# Designing a nanobody against a Chloroflexota nitroreductase

A protein surface made largely of strands and loops poses an awkward chemical problem. At this site on a Chloroflexota nitroreductase, hydrophobic side chains lie among polar ones. Covering the former releases water favorably, while burying the latter costs hydrogen bonds unless the binder replaces them.

The target sequence is: MHKREDAYILTQQSRWWQRLVKRIGATDGGAWLFSHTIHRIDTPILRLTQGRYSLTELLSGLPVVTLTAIGAKSGQPRAVPLVALPNGNGMVLIASSFGRSRHPAWYYNLRANPQAMLTFDGQTRLYIAREAEGAEREKYWQLAIERYIGFAGYQERAGHRRIPVMLLTPV

The starting nanobody is: QVQLQESGGGLVQAGGSLRLSCVASGRSSRLNSEVWFRQAPGKERKFVAAILASTPFHAESVKGRFTISRDNAKNTVHLQMNSLKPEDTAVYYCHSLDNRDVRQYWGKGTQVTVSS

Structure prediction before any mutation:
Amino acid sequence: MHKREDAYILTQQSRWWQRLVKRIGATDGGAWLFSHTIHRIDTPILRLTQGRYSLTELLSGLPVVTLTAIGAKSGQPRAVPLVALPNGNGMVLIASSFGRSRHPAWYYNLRANPQAMLTFDGQTRLYIAREAEGAEREKYWQLAIERYIGFAGYQERAGHRRIPVMLLTPV
Amino acid sequence: QVQLQESGGGLVQAGGSLRLSCVASGRSSRLNSEVWFRQAPGKERKFVAAILASTPFHAESVKGRFTISRDNAKNTVHLQMNSLKPEDTAVYYCHSLDNRDVRQYWGKGTQVTVSS
């Protein structure tokens, strides 16, 4: 087996504990814990390691990045850790807010200023965001659920709020 | 239309300094970000530094050596490059975004060559 193929297989396979963590994270209590872990523990780890390491990513197998966007109200940069799903050379972000009833702040920030930076794997890259609509949104939503079924649970908890799907293309 | 024009490139010895400028013309008052990229021969274009809403950001490889700044009166963005290394040799491009229609603008680039 080629080294690149082995790396792809390893990065796409969930280990048994990662599958368990994702099942737990799909529950109401697990979503609460997941949300607090990513904000409290991963923020300093991602900052210090330039996006190389994340406790949430280690435990769940879901990629975690730092998004830096301009605050829609403050006009100041806002950095937030979040799950990002690779799609070619771009990224798909799901504005699930772990199923809460309101869109996360970063969603509104990207709508106001679509240029943002993602920090991961020791690198910071510039991206331009757009919201997927219609059939395109449904395509990426289904791909997101295939990666993590908890997104479907988050949609049920979100009630009437349709969870936005954001597509980020590198500059 | 917005037009970006870079200047200030050239040949410099390792350890030296250069100051790049990017002048925006046209309807540039609506731009809310200005970014420097560089591209070495045979390599992908890479982020160097940006100003997003007044806040500067620098790639880790240039942090502490390069400083991005904006002169709003002259509608100009500068990249002060200190302690230059041969690996900084590249064509440097200025980039900006018009948020209203998500339109990107690129300059033609300015060559920076750092000799050892």

Nothing here has been assayed: all structures and effects on binding are a model's predictions. Residues are numbered sequentially along each chain, without an antibody numbering scheme, and CDR1 to CDR3 are the nanobody's variable loops. Each trial makes one or more swaps in the incumbent, the best design so far. The first incumbent is the starting nanobody, which cannot be placed reliably on the target.

Trial 1. With L52N/L97Q/V102Q, predicted affinity is lower. Hydrophobic side chains in CDR2 and CDR3 become polar amides, which cost more to remove from water. Losing nonpolar surface may be the trouble, but neither design has a dependable placement, so contacts cannot confirm this. The starting design remains the incumbent.

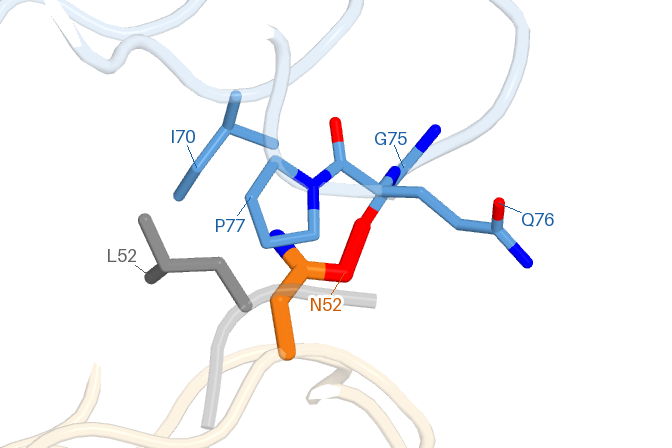
L52N is shown with the old binder laid onto the new pose, the old side chain gray, the new one orange, and target I70, G75, Q76 and P77 blue. These views use one predicted model apiece and draw its polar contacts as dashes; the discussion ignores those that don't recur across predictions.

Trial 2. H95R, at the base of CDR3, lowers predicted affinity. A compact, mostly neutral ring gives way to a long, positively charged side chain. Either length or charge could be unwelcome, though there is no trustworthy geometry to distinguish them. The binder keeps H95.

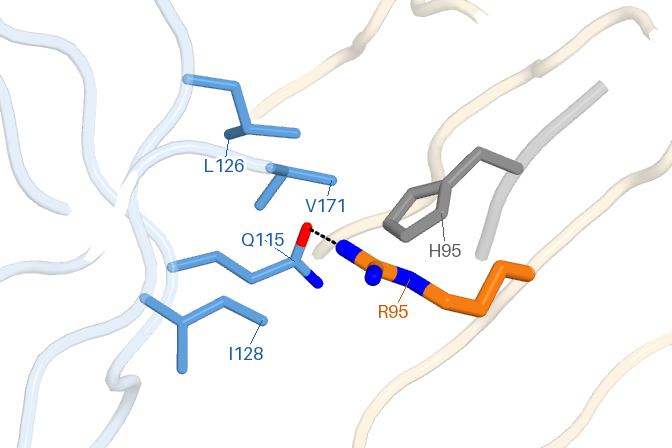
H95R is shown with target Q115, L126, I128 and V171.

Trial 3. S33L in CDR1 leaves predicted affinity about the same. Trading a small hydroxyl side chain for a larger hydrocarbon does not settle the binder on the target. A neutral result in so uncertain a complex says little about what the position needs, and the swap is not kept.

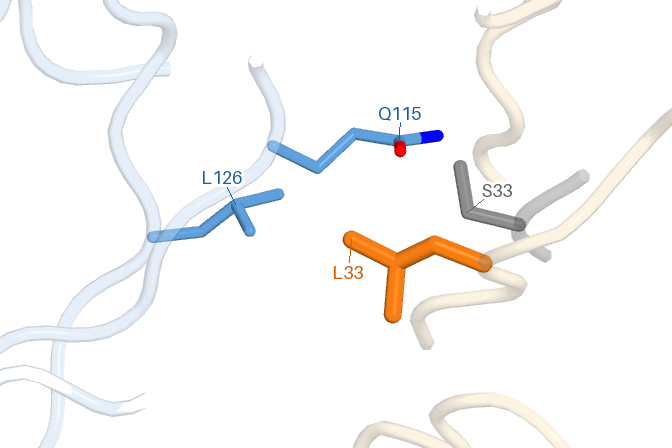
S33L appears alongside target Q115 and L126.

Trial 4. S29D in CDR1 gives higher predicted affinity and becomes the incumbent. The binder now has a credible placement, yet its new carboxylate makes no persistent contact with the target. The benefit may be indirect, through loop shape or overall charge, but the contacts do not explain it.

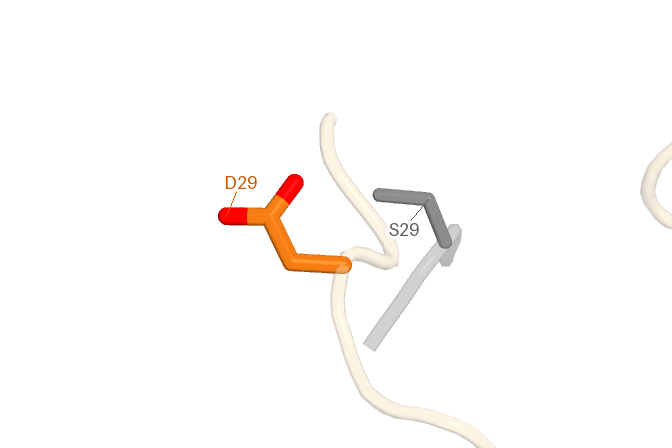
S29D is shown with no target residue close enough to draw.

Trial 5. For N32D/L52V/L97I, which spans all three loops, predicted affinity is much lower. In the incumbent, binder N32 hydrogen-bonds to target N113, binder L52 rests against target I70 and M117, and binder L97 meets target Q115. Aspartate removes the amide's hydrogen-bond donor, while valine and isoleucine move branching next to the backbone. Any of these could explain why the placement becomes uncertain, and none is kept.

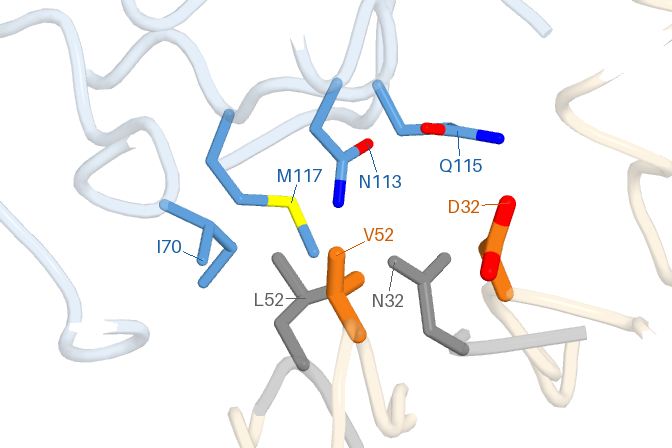
L52V and N32D are shown with target I70, N113, Q115 and M117.

Trial 6. L52V/Q104V sharply lowers predicted affinity. Valine has less reach than leucine toward target I70 and M117. In CDR3 it also replaces a longer, polar side chain that lies against target I128. Shortening may open gaps at either place, but the variant has no reliable placement to inspect. The incumbent stands.

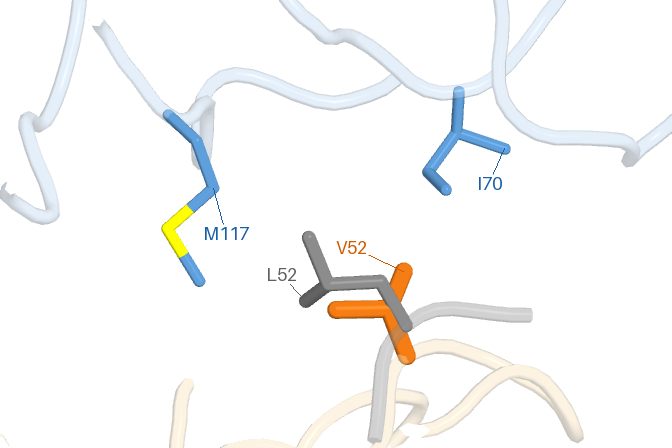
L52V is shown near target I70 and M117, with the variant laid onto the earlier design's pose.

Trial 7. After N32G/F57Q/L97F, predicted affinity is far lower. Glycine removes the side chain that bonds to target N113, and glutamine replaces a CDR2 ring that covers target T68, P77 and M117. Phenylalanine adds bulk where the binder meets target Q115. The complex becomes poorly defined and the set is discarded, with the effect of each swap unresolved.

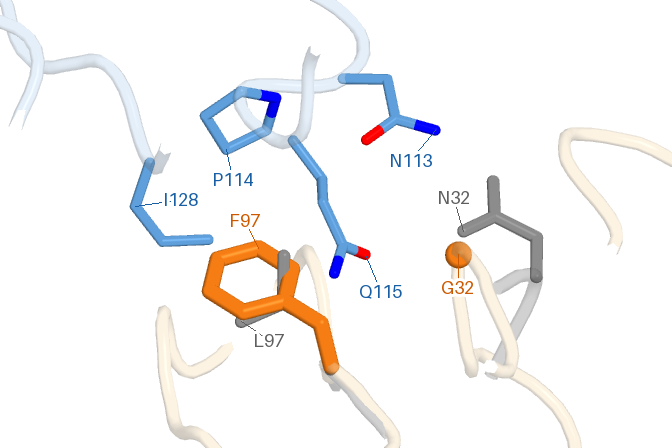
L97F and N32G appear with target N113, P114, Q115 and I128.

Trial 8. S33A/T55S/L97I yields lower predicted affinity. These swaps look conservative, but each alters a contact residue. Binder S33 loses the hydroxyl available for its hydrogen bond to target Q115, binder T55 loses a methyl beside target P77, and binder L97 changes shape against target Q115. Small losses may add up to the uncertain placement that results. The incumbent is unchanged.

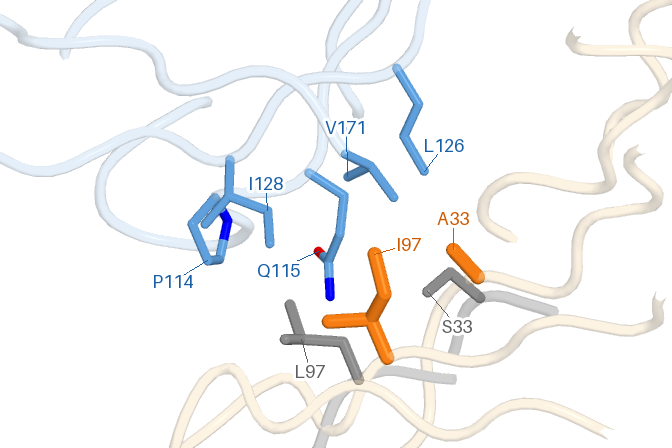
L97I and S33A are shown with target P114, Q115, L126, I128 and V171.

Trial 9. With N32V/L52M/Q104W, predicted affinity falls steeply. Valine's side chain cannot hydrogen-bond to target N113, methionine brings a more flexible chain to target I70 and M117, and tryptophan puts a large ring system beside target I128. Extra hydrophobic bulk does not ensure a fit: the variant has no clear placement and is dropped.

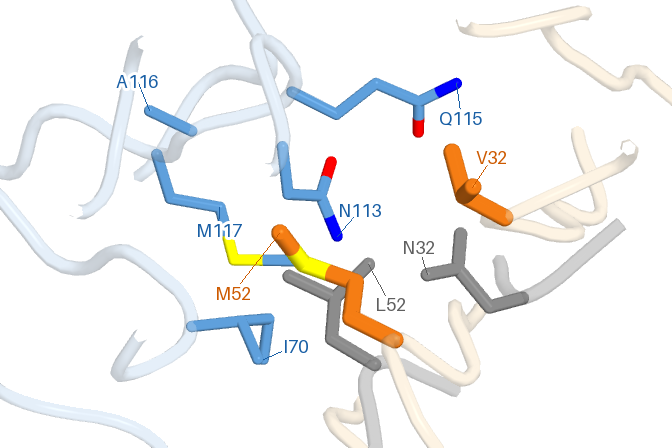
L52M and N32V are shown among target I70, N113, Q115, A116 and M117.

Trial 10. A53D/L97P/Q104F makes predicted affinity much lower. Binder A53 in CDR2 touches target I70, a poor partner for a carboxylate. Proline constrains the CDR3 backbone near target Q115, and phenylalanine replaces the amide beside target I128. Each is a plausible reason for the loss of a defined complex, and the incumbent stays.

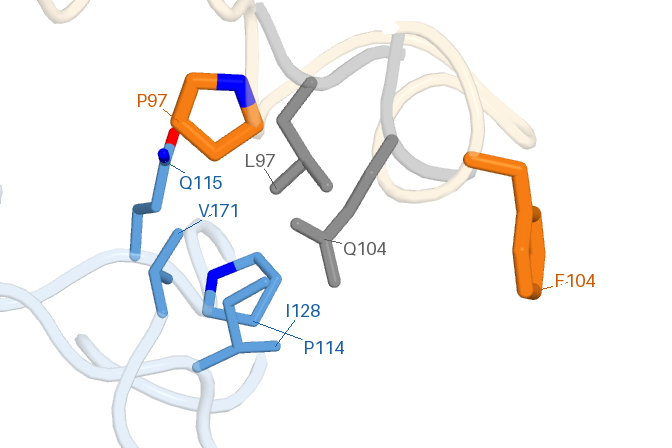
Q104F and L97P are shown near target P114, Q115, I128 and V171, with the variant laid onto the earlier design's pose.

Trial 11. Q104I gives far lower predicted affinity. Pairing isoleucine with target I128 might seem natural, yet this swap alone leaves the binder without a reliable placement. Glutamine may suit the position because it is long, slim near the backbone and tipped with a group that tolerates water. This suggests that losing Q104 also contributes in trials 6, 9 and 10. The binder retains it.

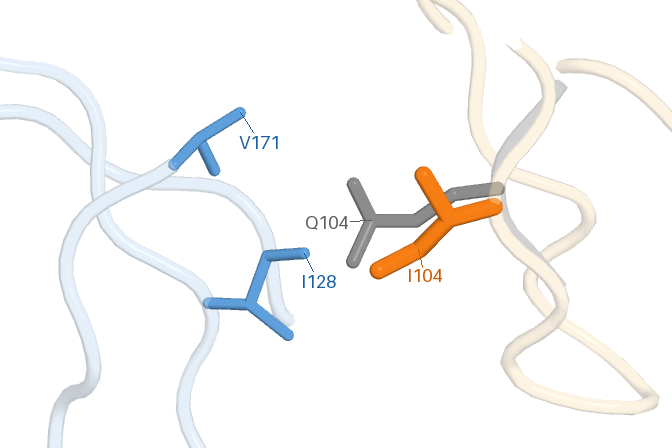
Q104I appears beside target I128 and V171.

Trial 12. Under S33G/F57N/Q104G, predicted affinity is much lower. The binder gives up its hydroxyl at target Q115, its ring over target T68, P77 and M117, and its side chain at target I128. The glycines may also loosen the loops. No convincing placement remains, although losing binder Q104 might be enough to account for that. The swaps are discarded.

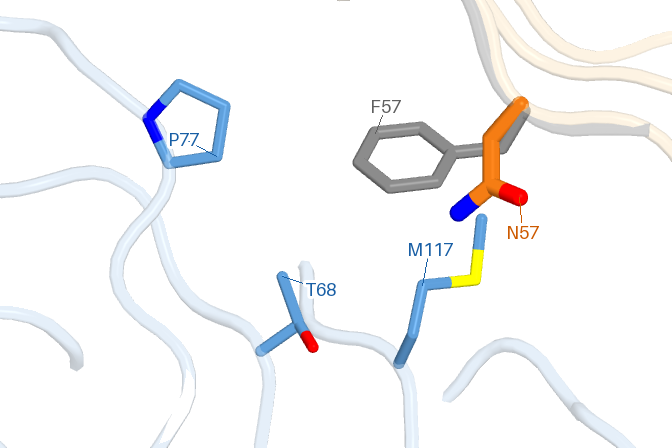
F57N is shown near target T68, P77 and M117, with the variant laid onto the earlier design's pose.

Trial 13. F57M/L97T lowers predicted affinity. Methionine remains hydrophobic but lacks the flat, rigid face that phenylalanine offers target T68, P77 and M117. Threonine presents less surface than leucine to target Q115. Poorer packing is a reasonable inference, though the variant's position is too uncertain to show it. The incumbent holds.

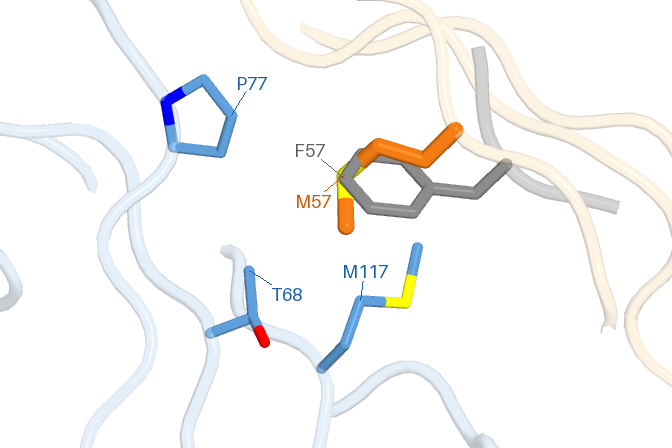
F57M is shown with target T68, P77 and M117.

Trial 14. With L97Y/V102R, both in CDR3, predicted affinity is higher, and the pair joins S29D in the incumbent. Where leucine meets only target Q115, tyrosine spreads across target P114, Q115 and I128. An aromatic ring is well suited to lying against proline and aliphatic side chains. Binder V102 only grazes target P114, and its arginine replacement makes no lasting contact. Tyrosine's wider coverage is a plausible explanation, but neither swap is tested alone, and arginine could act through charge or loop shape.

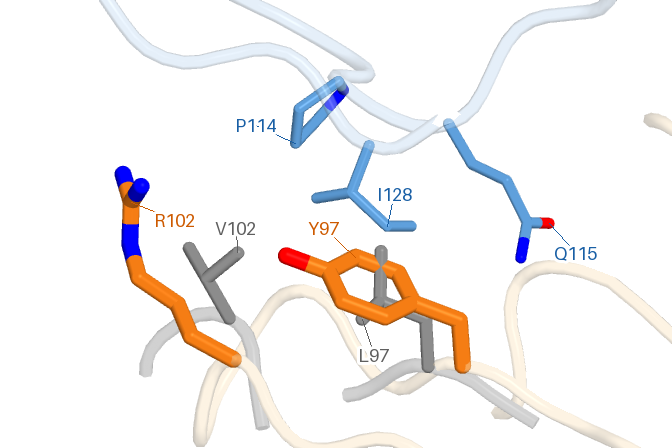
L97Y and V102R appear with target P114, Q115 and I128.

Trial 15. L52I in CDR2 leaves predicted affinity essentially unchanged. In this incumbent, binder L52 leans on target M117, whereas isoleucine meets target I70 and Q115. Binder F57 gains target I70 but loses target T68. Binder F47 also parts from target T124, and binder N99 loses its hydrogen bond to the backbone of target A112. The gains and losses appear to cancel, and the swap is not adopted.

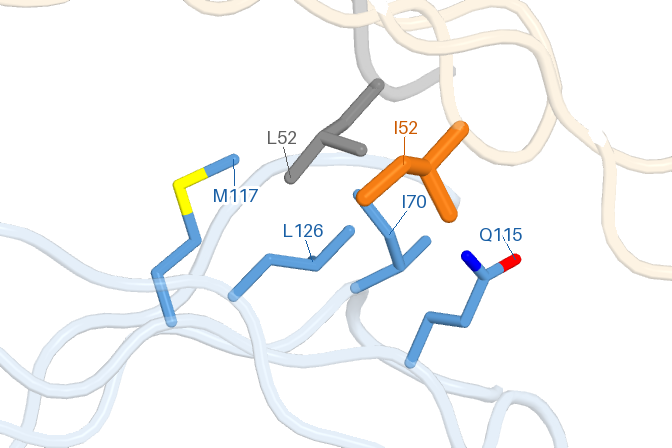
L52I is shown with target I70, Q115, M117 and L126.

Trial 16. S33Q/V35R, both in CDR1, sends predicted affinity far lower. Glutamine can form hydrogen bonds, but it may be too long to reproduce serine's bond to target Q115. Arginine brings length and charge to a place where valine makes a hydrophobic contact with target L126. Crowding or charge burial could explain why the binder no longer settles, and neither swap is kept.

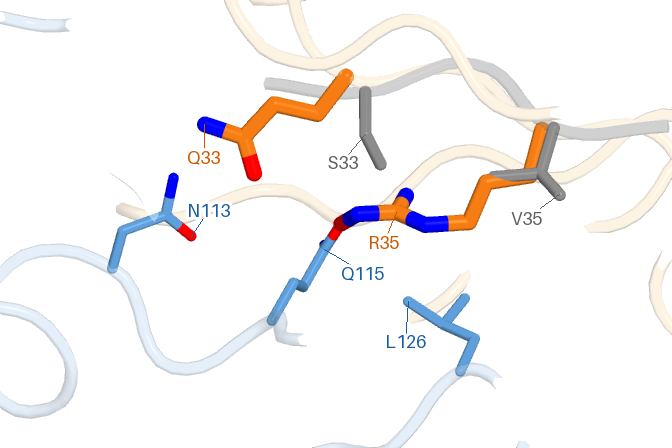
V35R and S33Q are shown with target N113, Q115 and L126.

Trial 17. L52I/T55A/P56I, all in CDR2, gives higher predicted affinity and becomes the incumbent. Binder position 52 again trades target M117 for I70 and Q115, A55 keeps the contact with target P77, and position 56 has no consistent target contact before or after. As in trial 15, binder F57 gains target I70, while the contacts of binder F47 with target T124 and binder N99 with target A112 disappear. This time, however, F57 keeps target T68. Since L52I alone is neutral, the gain appears to need T55A, P56I or both, perhaps because they let the loop seat differently.

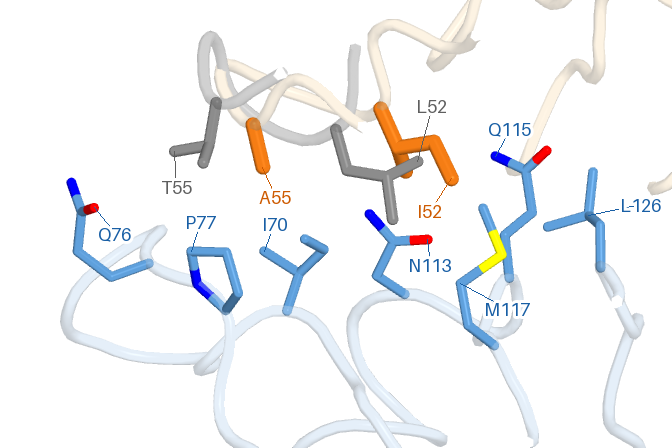
L52I and T55A appear with target residues including I70, P77, Q115 and M117.

The best design overall carries S29D/L52I/T55A/P56I/L97Y/V102R. Its predicted affinity is far higher than the starting nanobody's, although confidence in its modelled interface is only moderate.

Its sequence is: QVQLQESGGGLVQAGGSLRLSCVASGRSDRLNSEVWFRQAPGKERKFVAAIIASAIFHAESVKGRFTISRDNAKNTVHLQMNSLKPEDTAVYYCHSYDNRDRRQYWGKGTQVTVSS

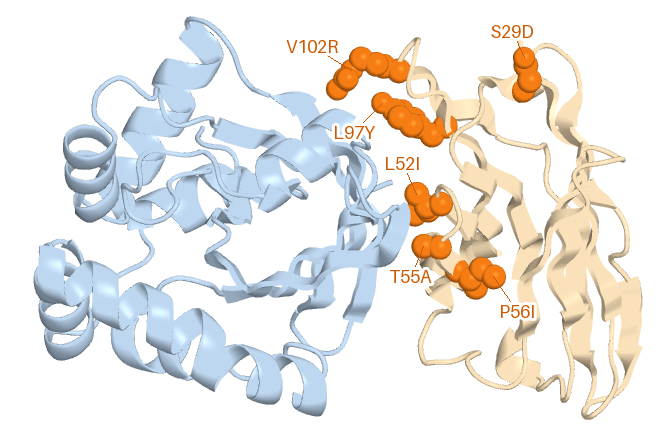
The whole final complex is shown with the target pale blue, the binder pale orange and the side chains that differ from the start as orange spheres.

For this target, the predictions favor broad aromatic surfaces supported by compact hydrophobic residues. Binder F57 covers target T68, I70, P77 and M117, and binder Y97 covers target P114, Q115 and I128. Around them, the binder places I52 at target I70 and Q115, a small A55 at target P77, and V35 at target L126. Binder H95 and the framework rings F37 and W106 meet target V171, while framework F47 meets target M117, though no trial tests those framework positions.

The favored designs also retain particular polar side chains: binder N32 and S33 hydrogen-bond to target N113 and Q115, respectively, and binder Q104 lies against target I128. The evidence is clearest for Q104, where a single swap is very costly. Aspartate at binder position 29 is favored despite having no stable contact, so residues outside the interface deserve attention too.

The predictions argue against replacing binder Q104 with a hydrophobic residue or H95 with arginine. More tentatively, because these swaps come in groups, they discourage removing the binder's F57 ring or N32 amide, and putting charge at binder positions 35 and 53, which face hydrophobic parts of the target.